Recognizing a helical surface on the carbamoyl-phosphate synthase small chain

A row of leucines, a methionine and a threonine line this helical site, with a lysine and an arginine at one end. The chemical problem is to cover the nonpolar side chains while leaving the neighboring charges with water or a polar partner. The target comes from the small chain of a Desulfovibrionaceae carbamoyl-phosphate synthase, and the binder is a 93-residue miniprotein. All structures and binding changes here are computed, not measured.

Target sequence: MAADERAELQSLSRDELLDVFEGGLFELVTEGKEYSDLLEMTLALGIKSFMRDKLAGLDSEELIEMFLDSERVVVELVDYAAEQGLLDEE

Starting binder: PSYEELLEMLIRILERVANLLVKVLEKRGDPKRVRDVKMMARALKIAIKSGEPEDVQEARILFRMVIEKYRDVLSKVMTPEEIEETIREVMAN

The two are predicted to dock like this:
Amino acid sequence: MAADERAELQSLSRDELLDVFEGGLFELVTEGKEYSDLLEMTLALGIKSFMRDKLAGLDSEELIEMFLDSERVVVELVDYAAEQGLLDEE
Amino acid sequence: PSYEELLEMLIRILERVANLLVKVLEKRGDPKRVRDVKMMARALKIAIKSGEPEDVQEARILFRMVIEKYRDVLSKVMTPEEIEETIREVMAN
């Protein structure tokens, strides 16, 4: 009885979809490393703002299609995050 | 001043504070905190550049928390009065 990913995403409001996107980008940026609470809060804010800037104007169905085209979404998010300095350099 | 001018002022304050923090932390040889400050400054700048009032206000609150967290570091290059004035400028509008 596994729900396919599309059906699961379709049950979400637009705000819930943005939360899913935010979590995915947060994991990409942090690479699973632990940071202080303040650092994580600032990263979460920056990621939220970046997503609203890039995802403004898309309705829920368009967001779902972008999310399911994972190769394109990853490239676009990584490129924008790198341009804005969100990606960690070690 | 226009809203855009206010955002530009806030970004300049953020860059000034971040540069001061990095300078002091580099002199202390604390590369992890240098990285943390740079990451936070970049994230806050993105939120401010978005122009969304809700995000900008959250960025102001978090920026004040960064200043408070690093107050002892800033005290090496700023007087207590300068730090308080900076906080007031950050929280203005």

The binder lays its second and third helices over target Leu38, Leu39, Met41, Thr42, Leu43 and Leu45, and its Asp55 and Glu58 face the basic end of the site. Each design is compared with the current lead, initially this starting binder.

Once Glu54Lys and Asp55Glu are introduced, the binder is predicted to bind more weakly. In the lead, binder Glu54 has no steady partner, while Asp55 touches target Leu45, forms salt bridges with Lys48 and Arg52, and hydrogen bonds to Ser49. The variant has no reliable pose. A longer acid may fit this network poorly, or the new lysine may repel the basic target residues.

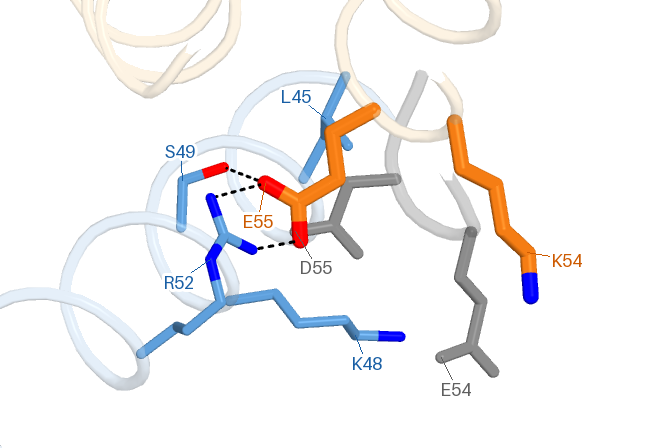
Asp55Glu and Glu54Lys near target Leu45, Lys48, Ser49 and Arg52, with old side chains gray, new ones orange and target residues blue. Dashes in these pictures mark polar contacts in a single prediction; the description keeps to bonds found in a majority of the models.

For the Arg35Met variant, the predicted affinity holds steady. Binder Arg35, on the second helix, only grazes target Tyr35, and methionine finds no lasting partner, so there seems little to lose or gain. The lead is unchanged.

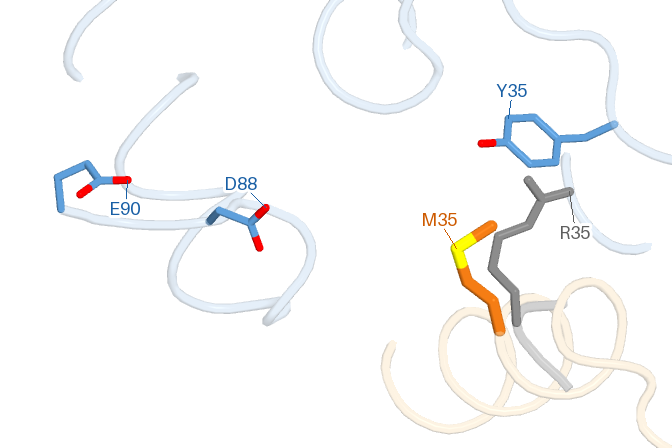
Arg35Met with target Tyr35, Asp88 and Glu90.

Leu62Phe greatly impairs predicted binding. Binder Leu62, on the third helix, nestles against target Met41, Thr42 and Leu45, whereas the phenylalanine variant cannot be placed with confidence. Both side chains are hydrophobic, which suggests that shape matters here and the rigid ring does not fit.

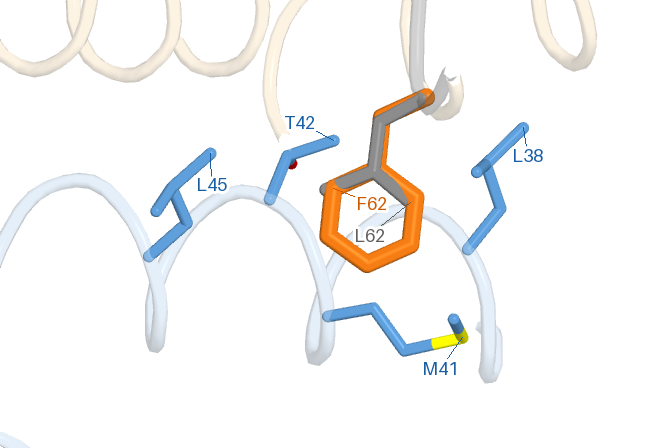
Leu62Phe laid onto the earlier pose, with target Leu38, Met41, Thr42 and Leu45.

With Leu62Asn and Val66Glu in place, the binder is expected to be far weaker. Binder Val66 normally rests on target Leu38, a helical turn beyond Leu62, and no dependable arrangement survives their replacement. Burying an amide and a carboxylate against nonpolar groups would cost both their water, though either mutation could be responsible.

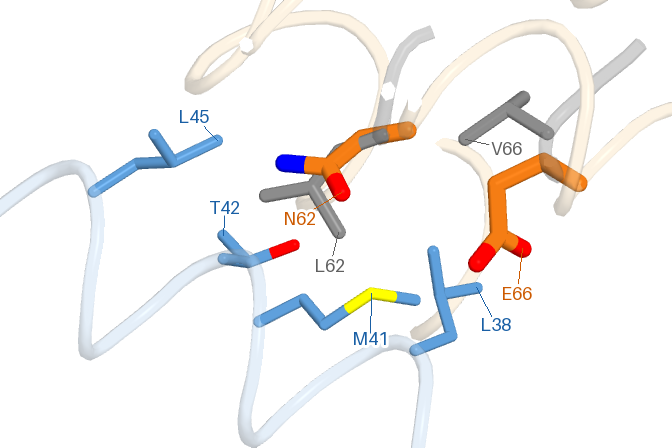
Leu62Asn and Val66Glu with target Leu38, Met41, Thr42 and Leu45.

For the Leu62Ala and Val66Pro variant, the computed affinity falls steeply. Again the pose is uncertain. Alanine probably cannot fill the space leucine occupies, and proline, which lacks a backbone amide hydrogen, may distort the binder's third helix.

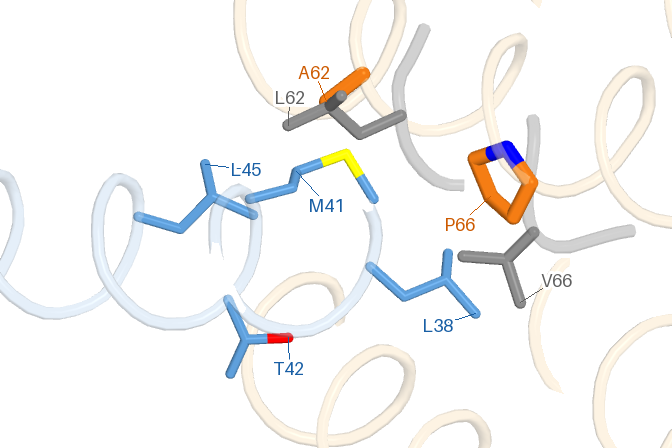
Leu62Ala and Val66Pro with target Leu38, Met41, Thr42 and Leu45.

Ala47Gln severely weakens modelled binding. The methyl group of binder Ala47, on the second helix, meets target Leu45, and with glutamine there the complex has no well-defined geometry. The helices probably approach too closely for a long polar side chain.

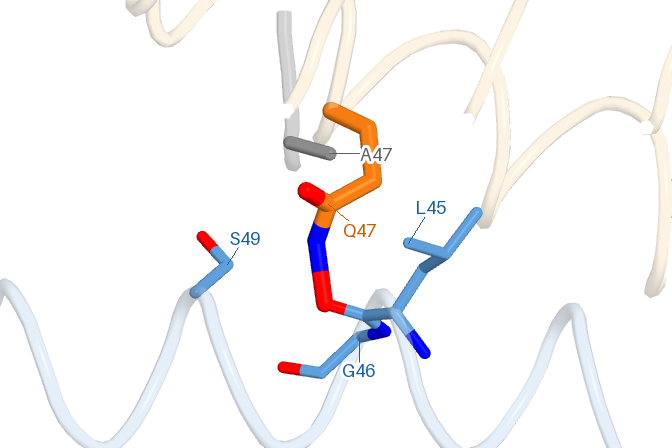
Ala47Gln with target Leu45, Gly46 and Ser49.

Once Arg35Tyr and Ala47Lys are introduced, the binder becomes much weaker in the prediction. No trustworthy pose emerges. Since binder position 35 tolerates methionine and position 47 rejects glutamine, a long, charged lysine beside target Leu45 is the likelier cause.

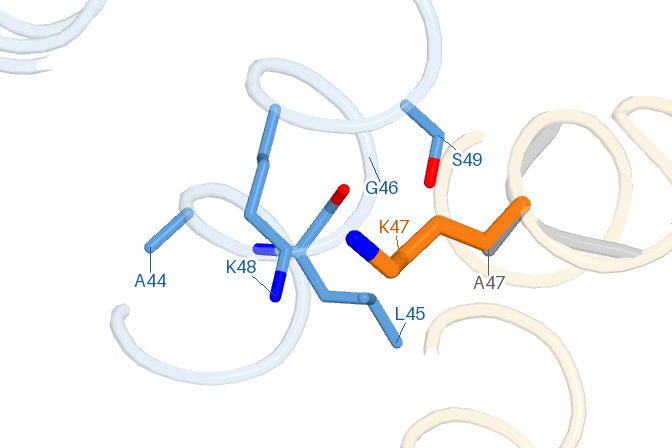
Ala47Lys laid onto the earlier pose, with target Ala44, Leu45, Gly46, Lys48 and Ser49.

For the Leu44Arg variant, the expected affinity drops sharply. Binder Leu44, on the second helix, covers target Thr42, while the arginine variant has no settled placement. A bulky, strongly hydrated guanidinium group is presumably a poor substitute in this sheltered spot.

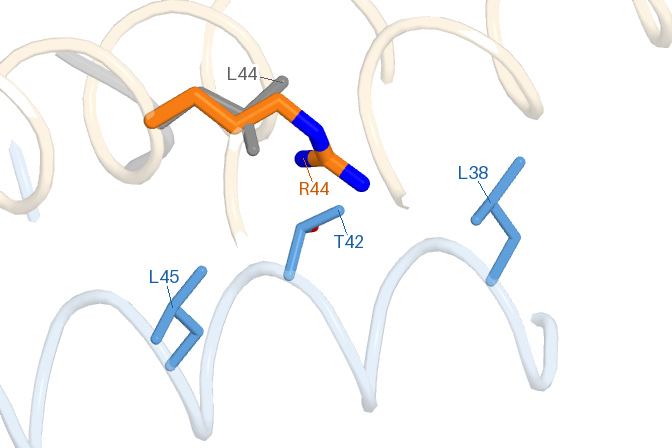
Leu44Arg laid onto the earlier pose, with target Leu38, Thr42 and Leu45.

Leu44Ser with Val66Leu costs a great deal of predicted binding. The binder's contacts with target Thr42 and Leu38 give way to an unreliable pose. Serine may be too small and polar to cover Thr42, or the larger leucine may crowd Leu38. This design cannot separate the two.

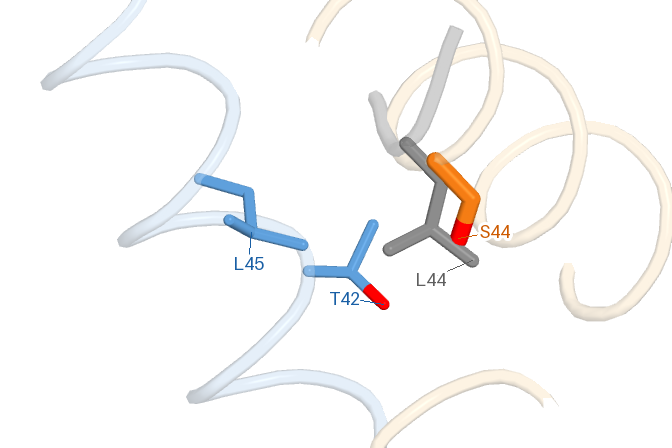
Leu44Ser with target Thr42 and Leu45.

Once Ala43Leu is introduced, the binder is predicted to bind far more tightly. Binder Ala43, on the second helix, touches target Thr42 and Leu43; leucine keeps both and reaches target Leu86 in a nearby loop. Elsewhere, binder Met65 gains target Met41, while binder Met39 loses target Tyr35 and Leu43, and binder Ile46 loses target Gly46. The larger side chain apparently fills a nonpolar hollow well enough to outweigh these losses. This design becomes the current lead.

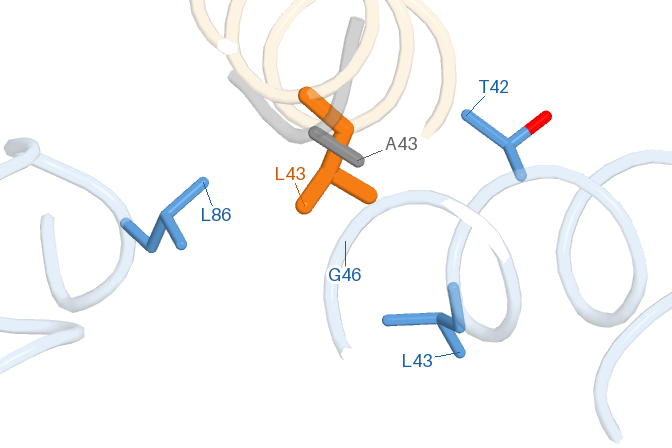
Ala43Leu with target Thr42, Leu43, Gly46 and Leu86.

For the Glu52Asp and Ala59Gly variant, the modelled affinity declines greatly. Binder Glu52, in a loop, lies against target Arg52, which the shorter aspartate only brushes. Binder position 59 hardly reaches target Leu45 with either residue. Such small changes do not explain the loss, although glycine could destabilize the third helix.

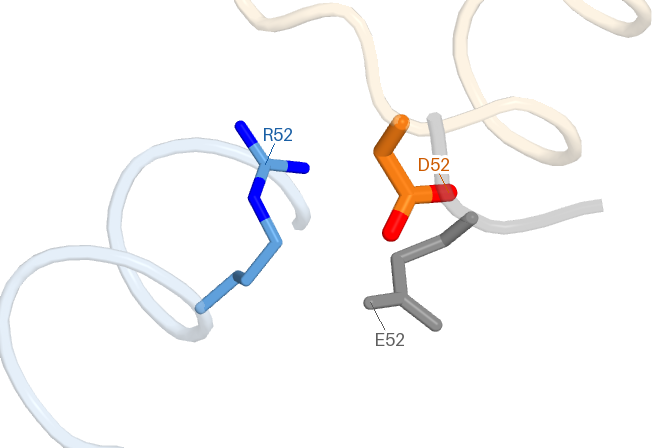
Glu52Asp with target Arg52.

Leu44Gln with Met65Lys strongly impairs computed binding. Glutamine keeps only a glancing contact with target Thr42, which binder Leu62 now touches. On the third helix, lysine retains methionine's contact with target Leu38 but loses Met41. Both mutations put polar groups where nonpolar packing had been, so either may contribute.

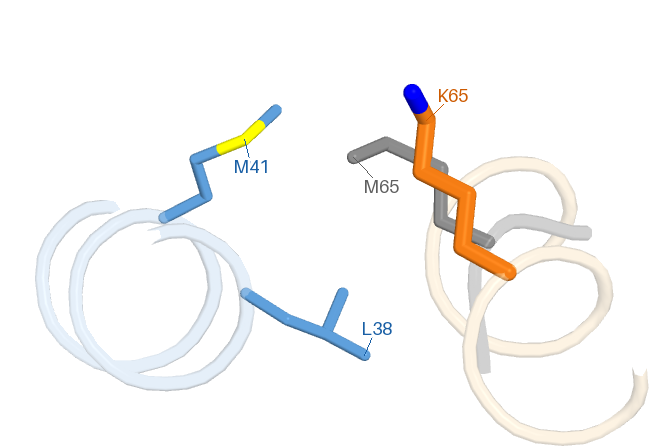
Met65Lys with target Leu38 and Met41.

With Asp55His and Met65Lys in place, the binder is expected to be weaker. Histidine gives up aspartate's contact with target Leu45 and its salt bridge to Arg52, instead lying against Lys48 and Arg52 and hydrogen bonding to the latter. Binder Lys65 keeps both target Leu38 and Met41 this time. The lost contacts or the added positive charge could account for the decline.

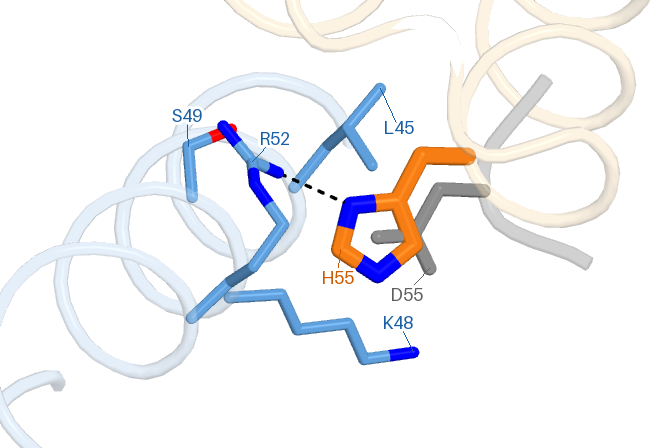
Asp55His with target Leu45, Lys48, Ser49 and Arg52.

For the Lys76Glu variant, the predicted affinity declines. Neither residue at this position on the binder's third helix steadily touches the target, and binder Asp55 even gains a hydrogen bond to target Ser49. The contacts offer no explanation, though making the binder more negative might disfavor a target that is acidic overall.

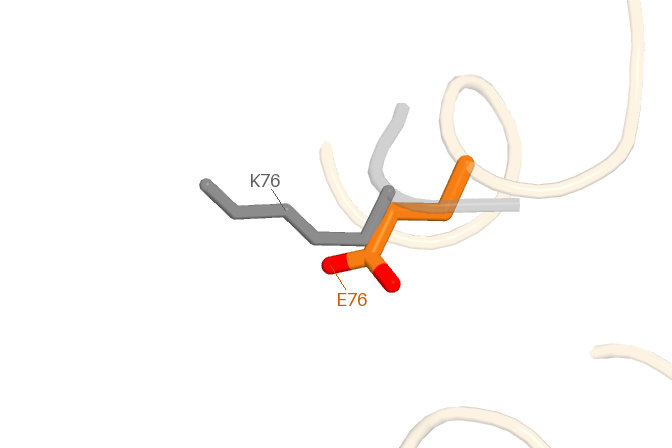
Lys76Glu, with no target residue close enough to be drawn.

Lys45Asn with Asp55His improves predicted binding. Binder position 45, on the second helix, has no steady target contact before or after. Histidine again trades the salt bridge with target Arg52 for a hydrogen bond, but now lies against both Leu45 and Lys48. Its ring may suit this border between nonpolar and charged surface. Because Asp55His also appears in a design predicted to be weaker, the gain can be assigned only to the pair. This design becomes the current lead.

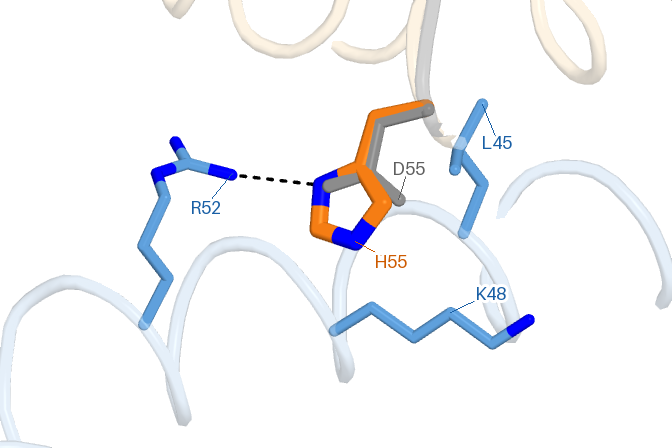
Asp55His with target Leu45, Lys48 and Arg52.

Once Glu52Asp and Met65Lys are introduced, predicted binding is neither tighter nor weaker. Either acid only skims target Arg52, lysine preserves the contacts with target Leu38 and Met41, and binder Asp36 picks up target Leu39. Lysine's hydrocarbon stem can perhaps stand in for methionine. The result casts suspicion on Ala59Gly and Leu44Gln in the earlier pairs, although the lead has since changed. Neither mutation is kept.

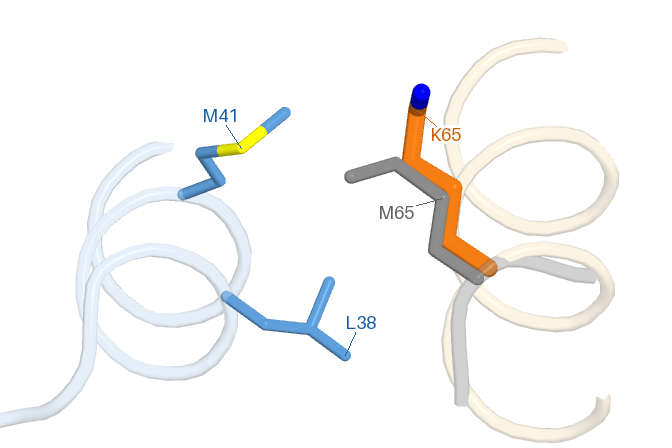
Met65Lys with target Leu38 and Met41.

For the Leu44Gln variant, the computed affinity falls greatly. Glutamine merely grazes target Thr42 and Leu45, where leucine sits firmly on Thr42, and binder His55 loses target Leu45. This mutation alone is enough for a large loss. With the arginine and serine designs, it suggests that binder position 44 needs a nonpolar side chain.

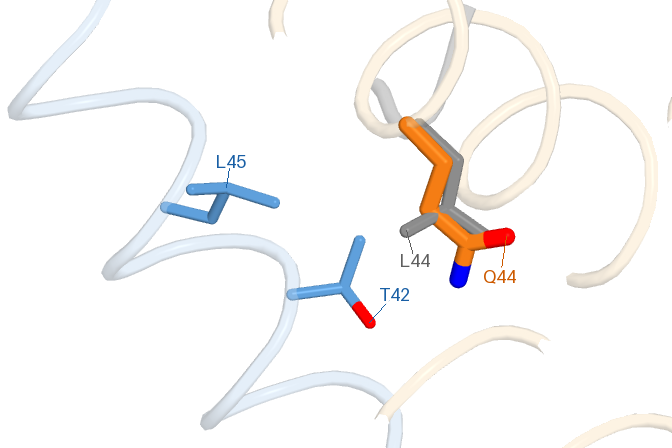
Leu44Gln with target Thr42 and Leu45.

The best design overall carries Ala43Leu, Lys45Asn and Asp55His. It is predicted to bind far better than the starting binder, with a confidently modelled interface.

Final binder: PSYEELLEMLIRILERVANLLVKVLEKRGDPKRVRDVKMMARLLNIAIKSGEPEHVQEARILFRMVIEKYRDVLSKVMTPEEIEETIREVMAN

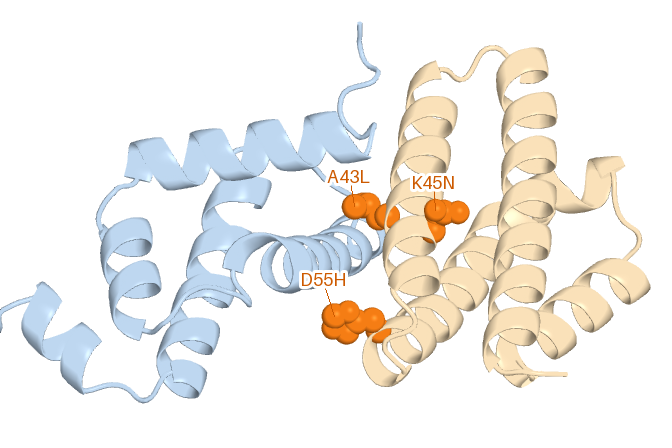
The final complex, with the target pale blue, the binder pale orange and side chains that differ from the start as orange spheres.

The predictions favor a closely fitted aliphatic core. On the binder, that means leucine at 43 to reach target Thr42, Leu43 and Leu86, leucine at 44 over Thr42, leucine at 62 against Met41 and Leu45, and a small alanine at 47 beside Leu45. Binder Met40 and Val66 help cover target Leu38, though neither is tested alone. At the basic end, binder Glu58 pairs with target Lys48, and His55, favored together with Asn45, hydrogen bonds to Arg52. Binder positions 35, 52 and 65 appear more forgiving. The predictions disfavor polar or charged residues at binder position 44, long side chains at 47, phenylalanine at 62 and glutamate at 76, and, less certainly, glycine or proline within the third helix.